Design review: a 65-residue minibinder for a phage thymidylate synthase

The target is thymidylate synthase from Caudoviricetes, the tailed phages; the enzyme makes the thymine nucleotide needed for DNA. The site poses a mixed chemical problem. Target Leu39, Phe42 and Leu43 offer a greasy surface, but target Arg21, Arg35 and Arg45 surround it with positive charge, and target Glu46 adds a negative one. A binder has to bury hydrophobic side chains and answer the arginines at the same time. Structures and outcomes alike are computed here, not measured, and whether any design really binds is unknown.

Target sequence: MIDVSYMTHMGSDDLVVDAARVSFDKQAENYSDNRNTSLINFLARENHMHPFSHPQATFRCSAPIFVARQLAKHQIGGTWNEVSRRYVKSQPSYWKPDFFRASAANVKQGSSEEAHRRSEEFVDEYHDICIDAIACYNKMVALGICAEQARAILPQGAITEWVWTGSLLFWSRVYNLRISPDTQKETRDWAELLGEQMQSLFPVSWGALTDE

Starting binder sequence: QHLTKDERLNLFLEAQETLLRLRSPEPYIVDYGYSFLKSGDAVLYIKVDDGSRYYVHDGRLHPTN

Predicted starting complex, target first:
């Protein structure tokens, strides 16, 4: 399924503050949380982004291949290591939607929020096709067909997994792009899970960087 | 007249230090803007959480409005 699982992180909102103040040789004072919040909001508003590159977070992610392909376009500032079916032979799983959405007339969105009138039929057909493709894959691998070719039978709805590390700034840029209403819903669902993790880890900075 | 990003940050940090030194309990900045005095000196205009407004110059809070 679509998931963002915490692995580790470095830093906090305090690291952002410390980095900004060191740059101007300001003495560390006994500062209130409100003063530190005010500075973080200032940094974000004025596009002083370097302090936000100091903290980092690492997640284990899972999503269907079509979501992972969209997310993989974020190349700068992050490090991505994905399960490779060139070598991994384990049985794949697949993503199953609750319903298929009707297309939309809006040029910025590929779909409406509403289920297509034949959605139940196509959910069942999608399920049957995914089961048959995975069964064929398992049979091919069990009979000694190489995994790097056998993987070609897998649907775009097959689940993949990866480890993804980036700075606080990197994550805010991924989130701000992918939370947009123009982003495909399944990728936006991934972005919502990421945002919950990052809000918990860097509450002040995340608010300042994503509050638009 | 223009200010670099670094000059703007320095003005903001100086304003926070000035508030810490001169106000008890220390208020925090909720809004700000930049301007220049007739002397040409750059200053930060601030609004703090209690609604007070100042421009900050030479280590002093100069009430405005």
């Amino acid at each position: 399924m679509i998931d963002v699982s915490y692995m580790t992180h470095m830093g906090s909102d305090d690291l952002v503050v410390d980095a900004a103040r060191v740059s101007f040789d300001k003495q560390a004072e006994n500062y209130s949380d409100n003063r530190n919040t005010s500075l973080i909001n200032f940094l974000a508003r004025e596009n002083h982004m370097h302090p936000f590159s100091h903290p980092q977070a690492t997640f284990r992610c899972s999503a269907p291949i079509f979501v992972a392909r969209q997310l993989a376009k974020h190349q700068i500032g992050g490090t991505w290591n994905e399960v490779s079916r060139r070598y991994v032979k384990s049985q794949p799983s697949y993503w199953k939607p609750d319903f298929f959405r009707a297309s939309a007339a809006n040029v910025k969105q590929g779909s409406s929020e509403e289920a297509h009138r034949r959605s139940e039929e196509f959910v069942d057909e999608y399920h049957d096709i995914c089961i048959d493709a995975i069964a064929c894959y398992n049979k091919m691998v069990a009979l000694g067909i190489c995994a790097e070719q056998a993987r070609a039978i897998l649907p775009q709805g097959a689940i993949t997994e990866w480890v993804w590390t980036g700075s606080l700034l990197f994550w805010s840029r991924v989130y701000n792009l992918r939370i947009s209403p123009d982003t495909q819903k399944e990728t936006r669902d991934w972005a919502e899970l990421l945002g919950e993790q990052m809000q918990s880890l860097f509450p002040v900075s995340w608010g300042a960087l994503t509050d638009e | 007249q223009h200010l670099t990003k670094d000059e703007r940050l320095n003005l903001f940090l100086e304003a926070q230090e000035t508030l810490l030194r001169l106000r008890s309990p220390e208020p925090y900045i909720v809004d700000y803007g930049y301007s220049f005095l007739k002397s040409g000196d750059a200053v930060l205009y601030i609004k703090v959480d209690d609604g007070s407004r100042y421009y900050v110059h030479d280590g002093r809070l100069h009430p405005t409005n």

The starting binder lays helix 1 across the site. Its Leu9, Phe12 and Leu13 cover the greasy surface, while its Arg8 pairs with target Glu46. Its Gln16 and Glu26 engage target arginines, as does Asp31 on strand 1. This design is the current lead as the steps begin.

Step 1 makes two substitutions in helix 1, Leu9→Tyr and Gln16→Arg. In this variant, recognition of the target is predicted to be far poorer, so the current lead stays. In the lead, Leu9 packs against target Phe42, Leu43 and His48, and Gln16 hydrogen-bonds to target Arg21 and to the backbone of target Arg35. The variant has no reliable modelled placement, so its new contacts cannot be read. Arg16 may suffer from like charges nearby, but the pair does not separate the two effects.

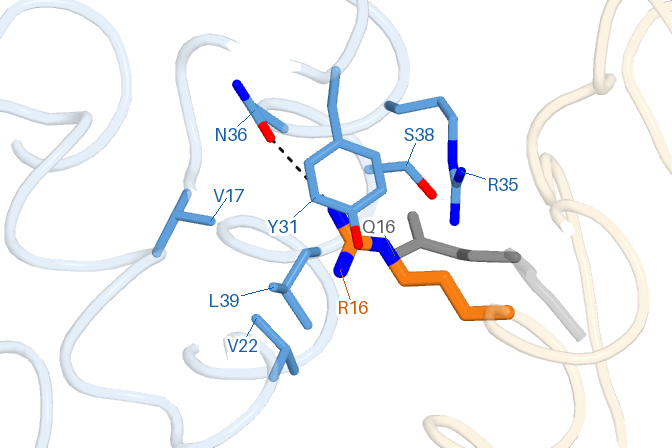
Gln16→Arg, with the old side chain gray, the new one orange and target residues, including Tyr31 and Arg35, blue. Throughout, dashed lines are the polar contacts of just the one model drawn; the description keeps to bonds found in a majority of the models.

Step 2 makes one substitution in helix 1, Gln16→Glu. The interface with the target is predicted to be less stable, and the lead is unchanged. Glu16 gains a salt bridge with target Arg21 and touches target Tyr31. Elsewhere, however, binder Glu26 loses its salt bridge with target Arg35, and Phe12 loses its packing on target Ser38. One plausible reading is that the new charge pair does not repay the one lost.

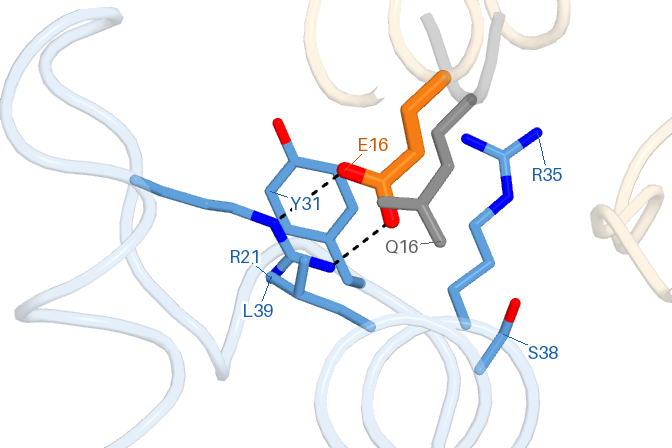
Gln16→Glu beside target Arg21, Tyr31 and Arg35.

Step 3 makes one substitution in the loop after helix 1, Pro27→Ala. Against the current lead, the variant loses on predicted affinity and is set aside. Pro27 has no steady contact with the target, whereas Ala27 forms a backbone hydrogen bond to target Arg35. Yet binder Glu26 again loses its salt bridge with that arginine, and Leu20 no longer packs there. The lost charge pair may outweigh the added hydrogen bonds.

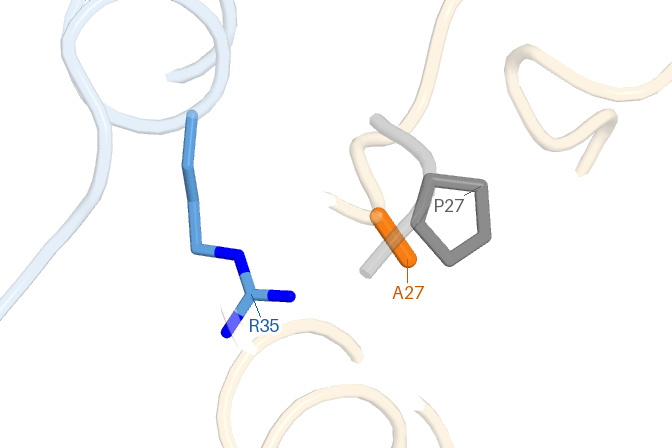
Pro27→Ala beside target Arg35.

Step 4 makes two substitutions in helix 1, Asn10→Val and Phe12→Met. The variant shows much poorer predicted binding, and the lead stays. Asn10 makes only slight contact with target Phe24, but Phe12 packs against target Ser38, Leu39 and Phe42. No dependable pose emerges for the variant. Losing the aromatic ring at position 12 is a likely contributor, though the paired change leaves this unproven.

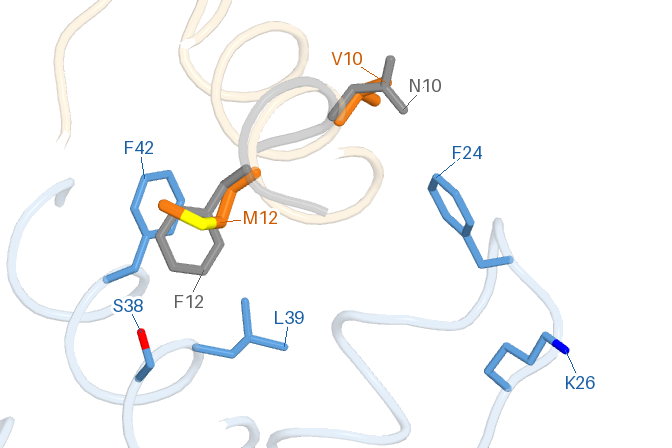
Asn10→Val and Phe12→Met near target Phe24, Leu39 and Phe42.

Step 5 makes two substitutions in helix 1, Leu9→Tyr and Leu20→Val. The bond with the target is predicted to be much weaker than in the current lead, which is kept. Leu9 sits on target Phe42, Leu43 and His48, while Leu20 packs on target Arg35 near the helix's end. The variant's placement is again unreliable. Tyrosine's extra bulk and polar hydroxyl may suit the greasy surface poorly, but valine at position 20 could also contribute.

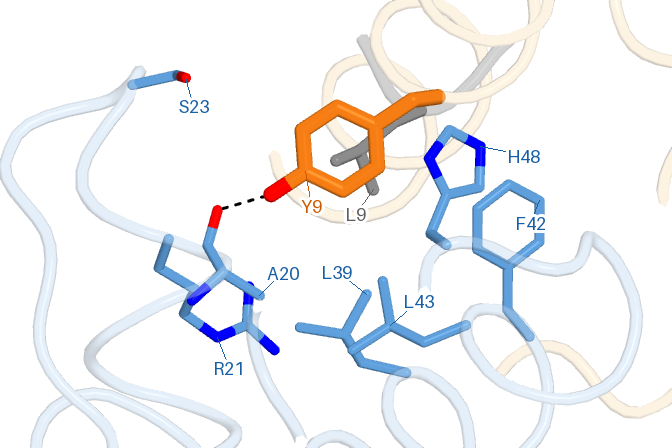
Leu9→Tyr near target Phe42, Leu43 and His48.

Step 6 makes one substitution in the loop before strand 1, Ile29→Lys. Under this change, the binder's predicted affinity moves sharply downward, and the lead does not change. Ile29 contributes a backbone hydrogen bond to target Ser38, and the lysine variant has no trustworthy pose in which to look for it. Since this substitution is alone, the loss belongs to it. A likely reason is that lysine adds positive charge to a site already rich in arginine.

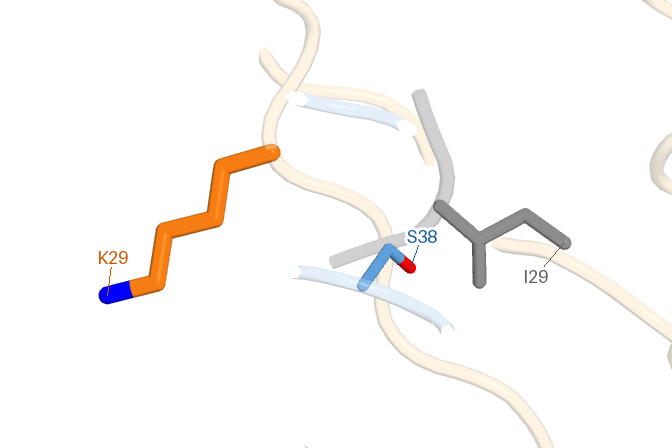
Ile29→Lys beside target Ser38, with the variant laid onto the earlier design's pose.

Step 7 makes two substitutions, Leu9→Asp in helix 1 and Glu26→Ala in the following loop. Recognition of the target is predicted to be far poorer, and the lead stands. Leu9 supplies hydrophobic packing on target Phe42 and Leu43, and Glu26 supplies a salt bridge to target Arg35. The variant's pose is too uncertain to show what replaces them. A charged aspartate probably fits badly against the greasy surface, but the loss of Glu26 may matter too.

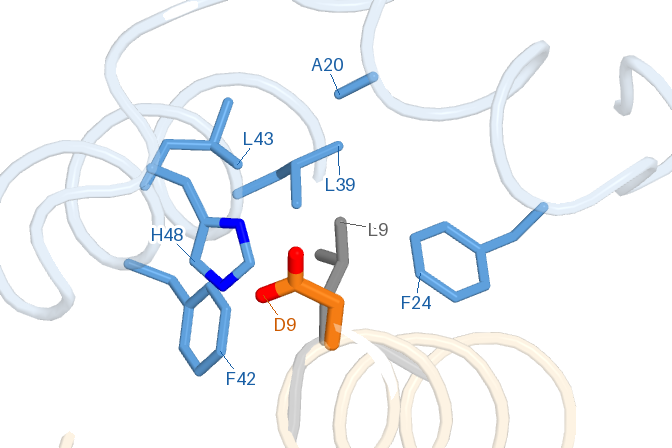
Leu9→Asp near target Leu39, Phe42 and Leu43, with the variant laid onto the earlier design's pose.

Step 8 makes one substitution in helix 1, Leu13→Tyr. The interface with the target is predicted to be less stable, so leucine remains in the lead. Leu13 packs on target Arg21, Phe24 and Leu39. Tyr13 keeps all three contacts and adds a side-chain hydrogen bond to the backbone of target Ala20. The contacts alone therefore do not explain the loss; the larger side chain may simply be harder to accommodate.

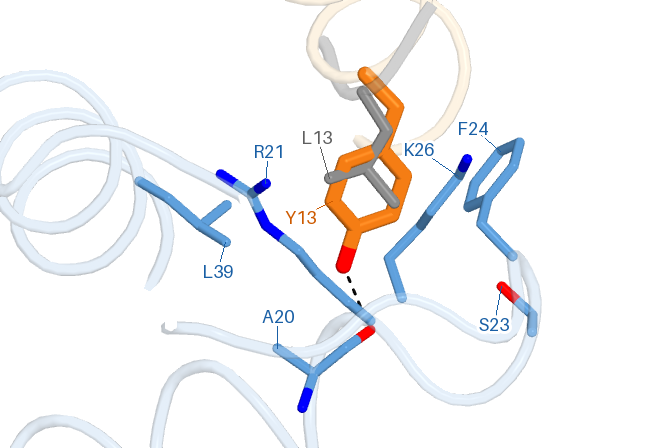
Leu13→Tyr near target Ala20, Arg21, Phe24 and Leu39.

Step 9 makes one substitution in helix 1, Arg8→Phe. Against the current lead, the variant wins on predicted affinity and becomes the new lead. Arg8 holds a salt bridge with target Glu46. Phe8 gives that up but packs on both target Phe42 and Glu46, and binder Pro27 gains a backbone hydrogen bond to target Arg35. The likely benefit is an aromatic, hydrophobic side chain against target Phe42.

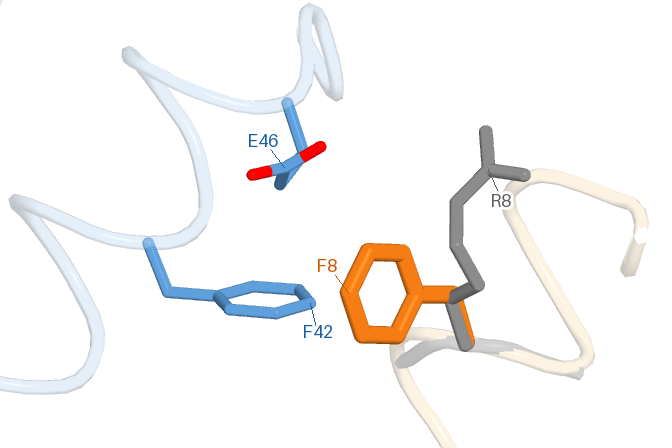
Arg8→Phe beside target Phe42 and Glu46.

Step 10 makes one substitution in the same place, Phe8→Leu. The variant shows poorer predicted binding, and Phe8 stays. Leu8 still packs on target Phe42 and Glu46, but binder Lys5 loses its backbone hydrogen bond to target His48. Leucine is smaller and lacks the aromatic ring, which may make its packing less favorable.

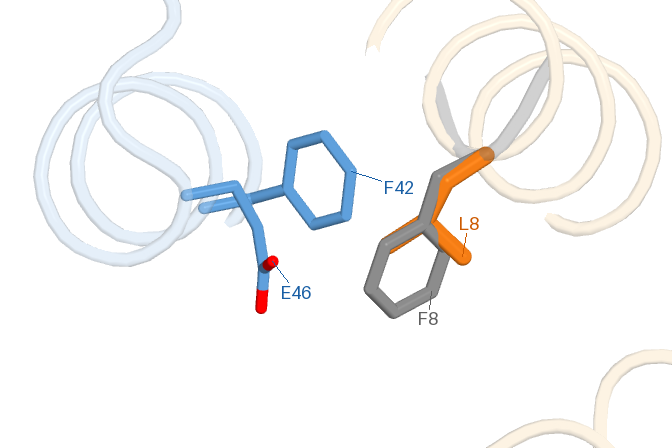
Phe8→Leu beside target Phe42 and Glu46.

Step 11 makes two substitutions, Phe8→Leu in helix 1 and Pro27→Asp in the loop. The bond with the target is predicted to be weaker than in the current lead, which is retained. Leu8 again touches target Phe42 and Glu46, and Asp27 preserves the backbone hydrogen bond to target Arg35. Binder Gln16 even gains one to the same arginine. The result agrees with step 10 on leucine, but it does not reveal what Asp27 does by itself.

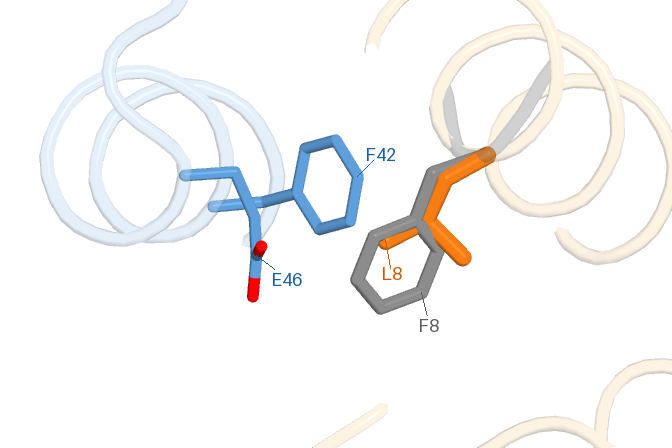
Phe8→Leu beside target Phe42 and Glu46, from the variant that also carries Pro27→Asp.

Step 12 makes two substitutions, Glu14→Asp in helix 1 and Pro27→Ala in the loop. Under these changes, the binder's predicted affinity moves upward, and both are carried forward. Asp14 makes less contact with target Phe24 than Glu14 does, while Ala27 keeps the backbone hydrogen bond to target Arg35. These contacts do not explain the gain. Pro27→Ala alone lowers the prediction in step 3, but there the lead still has Arg8, so the credit cannot be assigned.

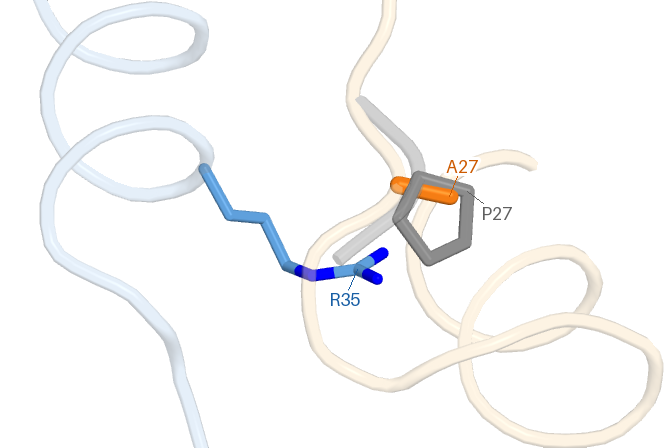
Pro27→Ala beside target Arg35, in the binder that carries Phe8.

Step 13 makes two substitutions in helix 1, Phe12→Asn and Leu20→Phe. Recognition of the target is predicted to be far poorer, and the lead is unchanged. Phe12 packs on target Ser38, Leu39 and Phe42; Leu20 packs on target Tyr31 and Arg35. The variant settles into no convincing pose. Polar asparagine is a poor match for the greasy surface and a probable contributor, although Phe20 is not tested separately.

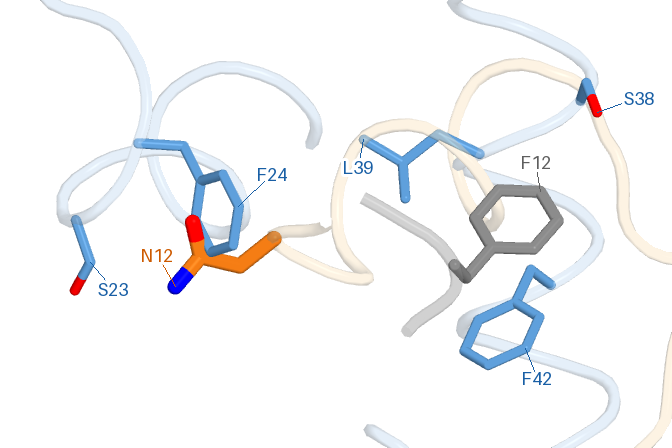
Phe12→Asn near target Ser38, Leu39 and Phe42, with the variant laid onto the earlier design's pose.

Step 14 makes two substitutions in helix 1, Gln16→Glu and Leu22→Glu. The interface with the target is predicted to be more stable, and the pair enters the lead. Glu16 replaces a hydrogen bond to target Arg21 with a salt bridge and keeps its backbone hydrogen bond to target Arg35. Position 22 has no steady target contact before or after. Elsewhere, binder Asn10 gains a hydrogen bond to target Ser23. The charge pair may help, but Gln16→Glu fares worse alone in step 2, so the gain could depend on Glu22 or on the earlier changes.

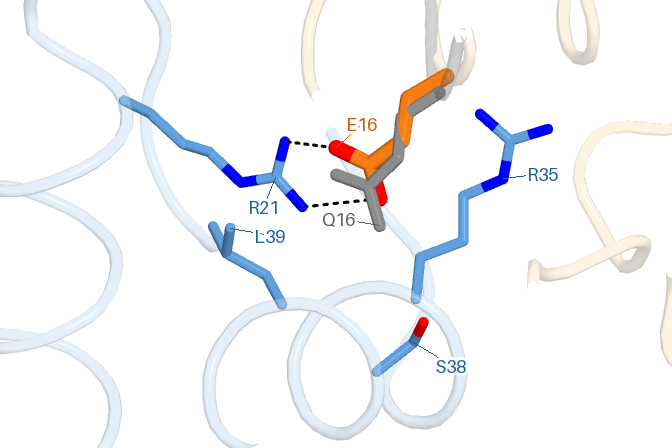
Gln16→Glu near target Arg21, Arg35 and Leu39, in the binder that also carries Leu22→Glu.

Step 15 makes two substitutions, Lys5→Gln in helix 1 and Asp31→Trp in strand 1. Against the current lead, the variant loses on predicted affinity and is dropped. Gln5 keeps the side-chain hydrogen bond to the backbone of target Asn47. Trp31, by contrast, has no steady target contact where Asp31 forms a salt bridge with target Arg45, and neighboring binder Tyr32 also loses its contacts with that arginine. Removing the negative charge is a plausible cause, but the pair is not separated.

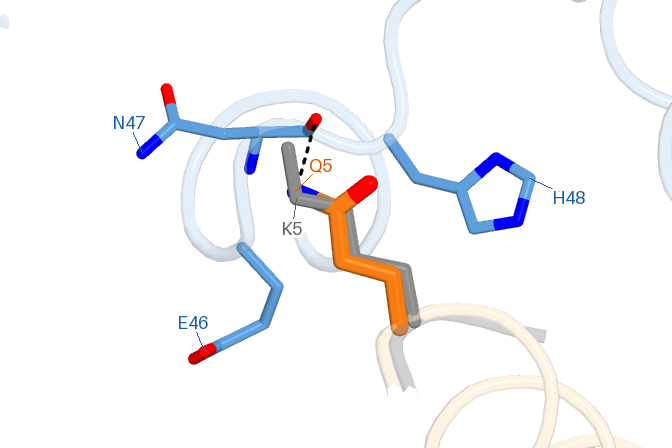
Lys5→Gln beside target Glu46, Asn47 and His48.

Step 16 makes two substitutions, Leu20→Glu in helix 1 and Thr64→Val in a loop near the binder's end. The variant shows essentially unchanged predicted binding, and the lead is kept as it is. Glu20 gains a salt bridge with target Arg35, while binder Leu19 loses its packing there; position 64 has no steady contact either way. The gain and loss around one arginine may roughly cancel.

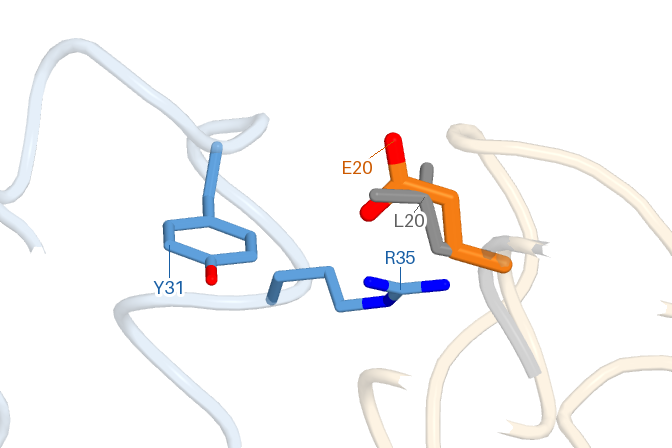
Leu20→Glu beside target Tyr31 and Arg35.

The overall best is the lead set at step 14, carrying Arg8→Phe, Glu14→Asp, Gln16→Glu, Leu22→Glu and Pro27→Ala. It is predicted to be far better than the starting design.

Final binder sequence: QHLTKDEFLNLFLDAEETLLRERSPEAYIVDYGYSFLKSGDAVLYIKVDDGSRYYVHDGRLHPTN

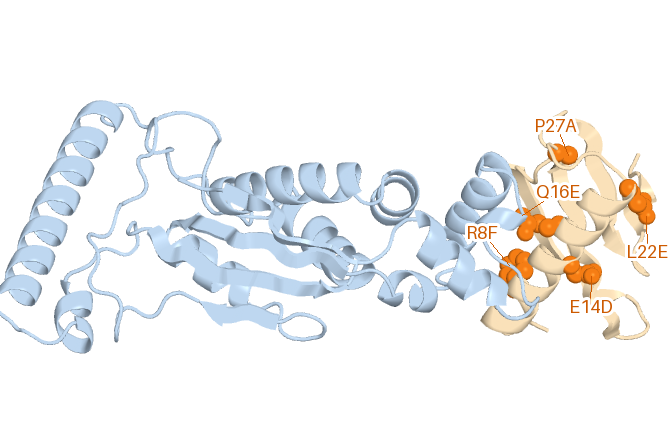
The whole final complex, target pale blue and binder pale orange, with side chains that differ from the start shown as orange spheres.

What this target wants from a binder

The predictions favor a hydrophobic helix face over target Leu39, Phe42 and Leu43. Binder positions 9, 12 and 13 carry it, as leucine, phenylalanine and leucine. Every variant that alters position 9 or 12 falls far behind, though always with a second change present; tyrosine at 13 falls behind alone. Position 8 favors phenylalanine over both arginine and leucine.

Around that core, the predictions favor negative charge facing the target's arginines: Asp31 toward Arg45, and Glu16 toward Arg21, the latter only in the later background. Position 20 appears to tolerate glutamate. Alanine at 27 is likewise favored only in company, so neither it nor Glu16 is a stand-alone rule. Ile29 is best left in place, since lysine there is strongly disfavored.

What the predictions advise against is polar or charged side chains at positions 9 and 12, added positive charge near the target's arginines, and the loss of Asp31 without another partner for target Arg45.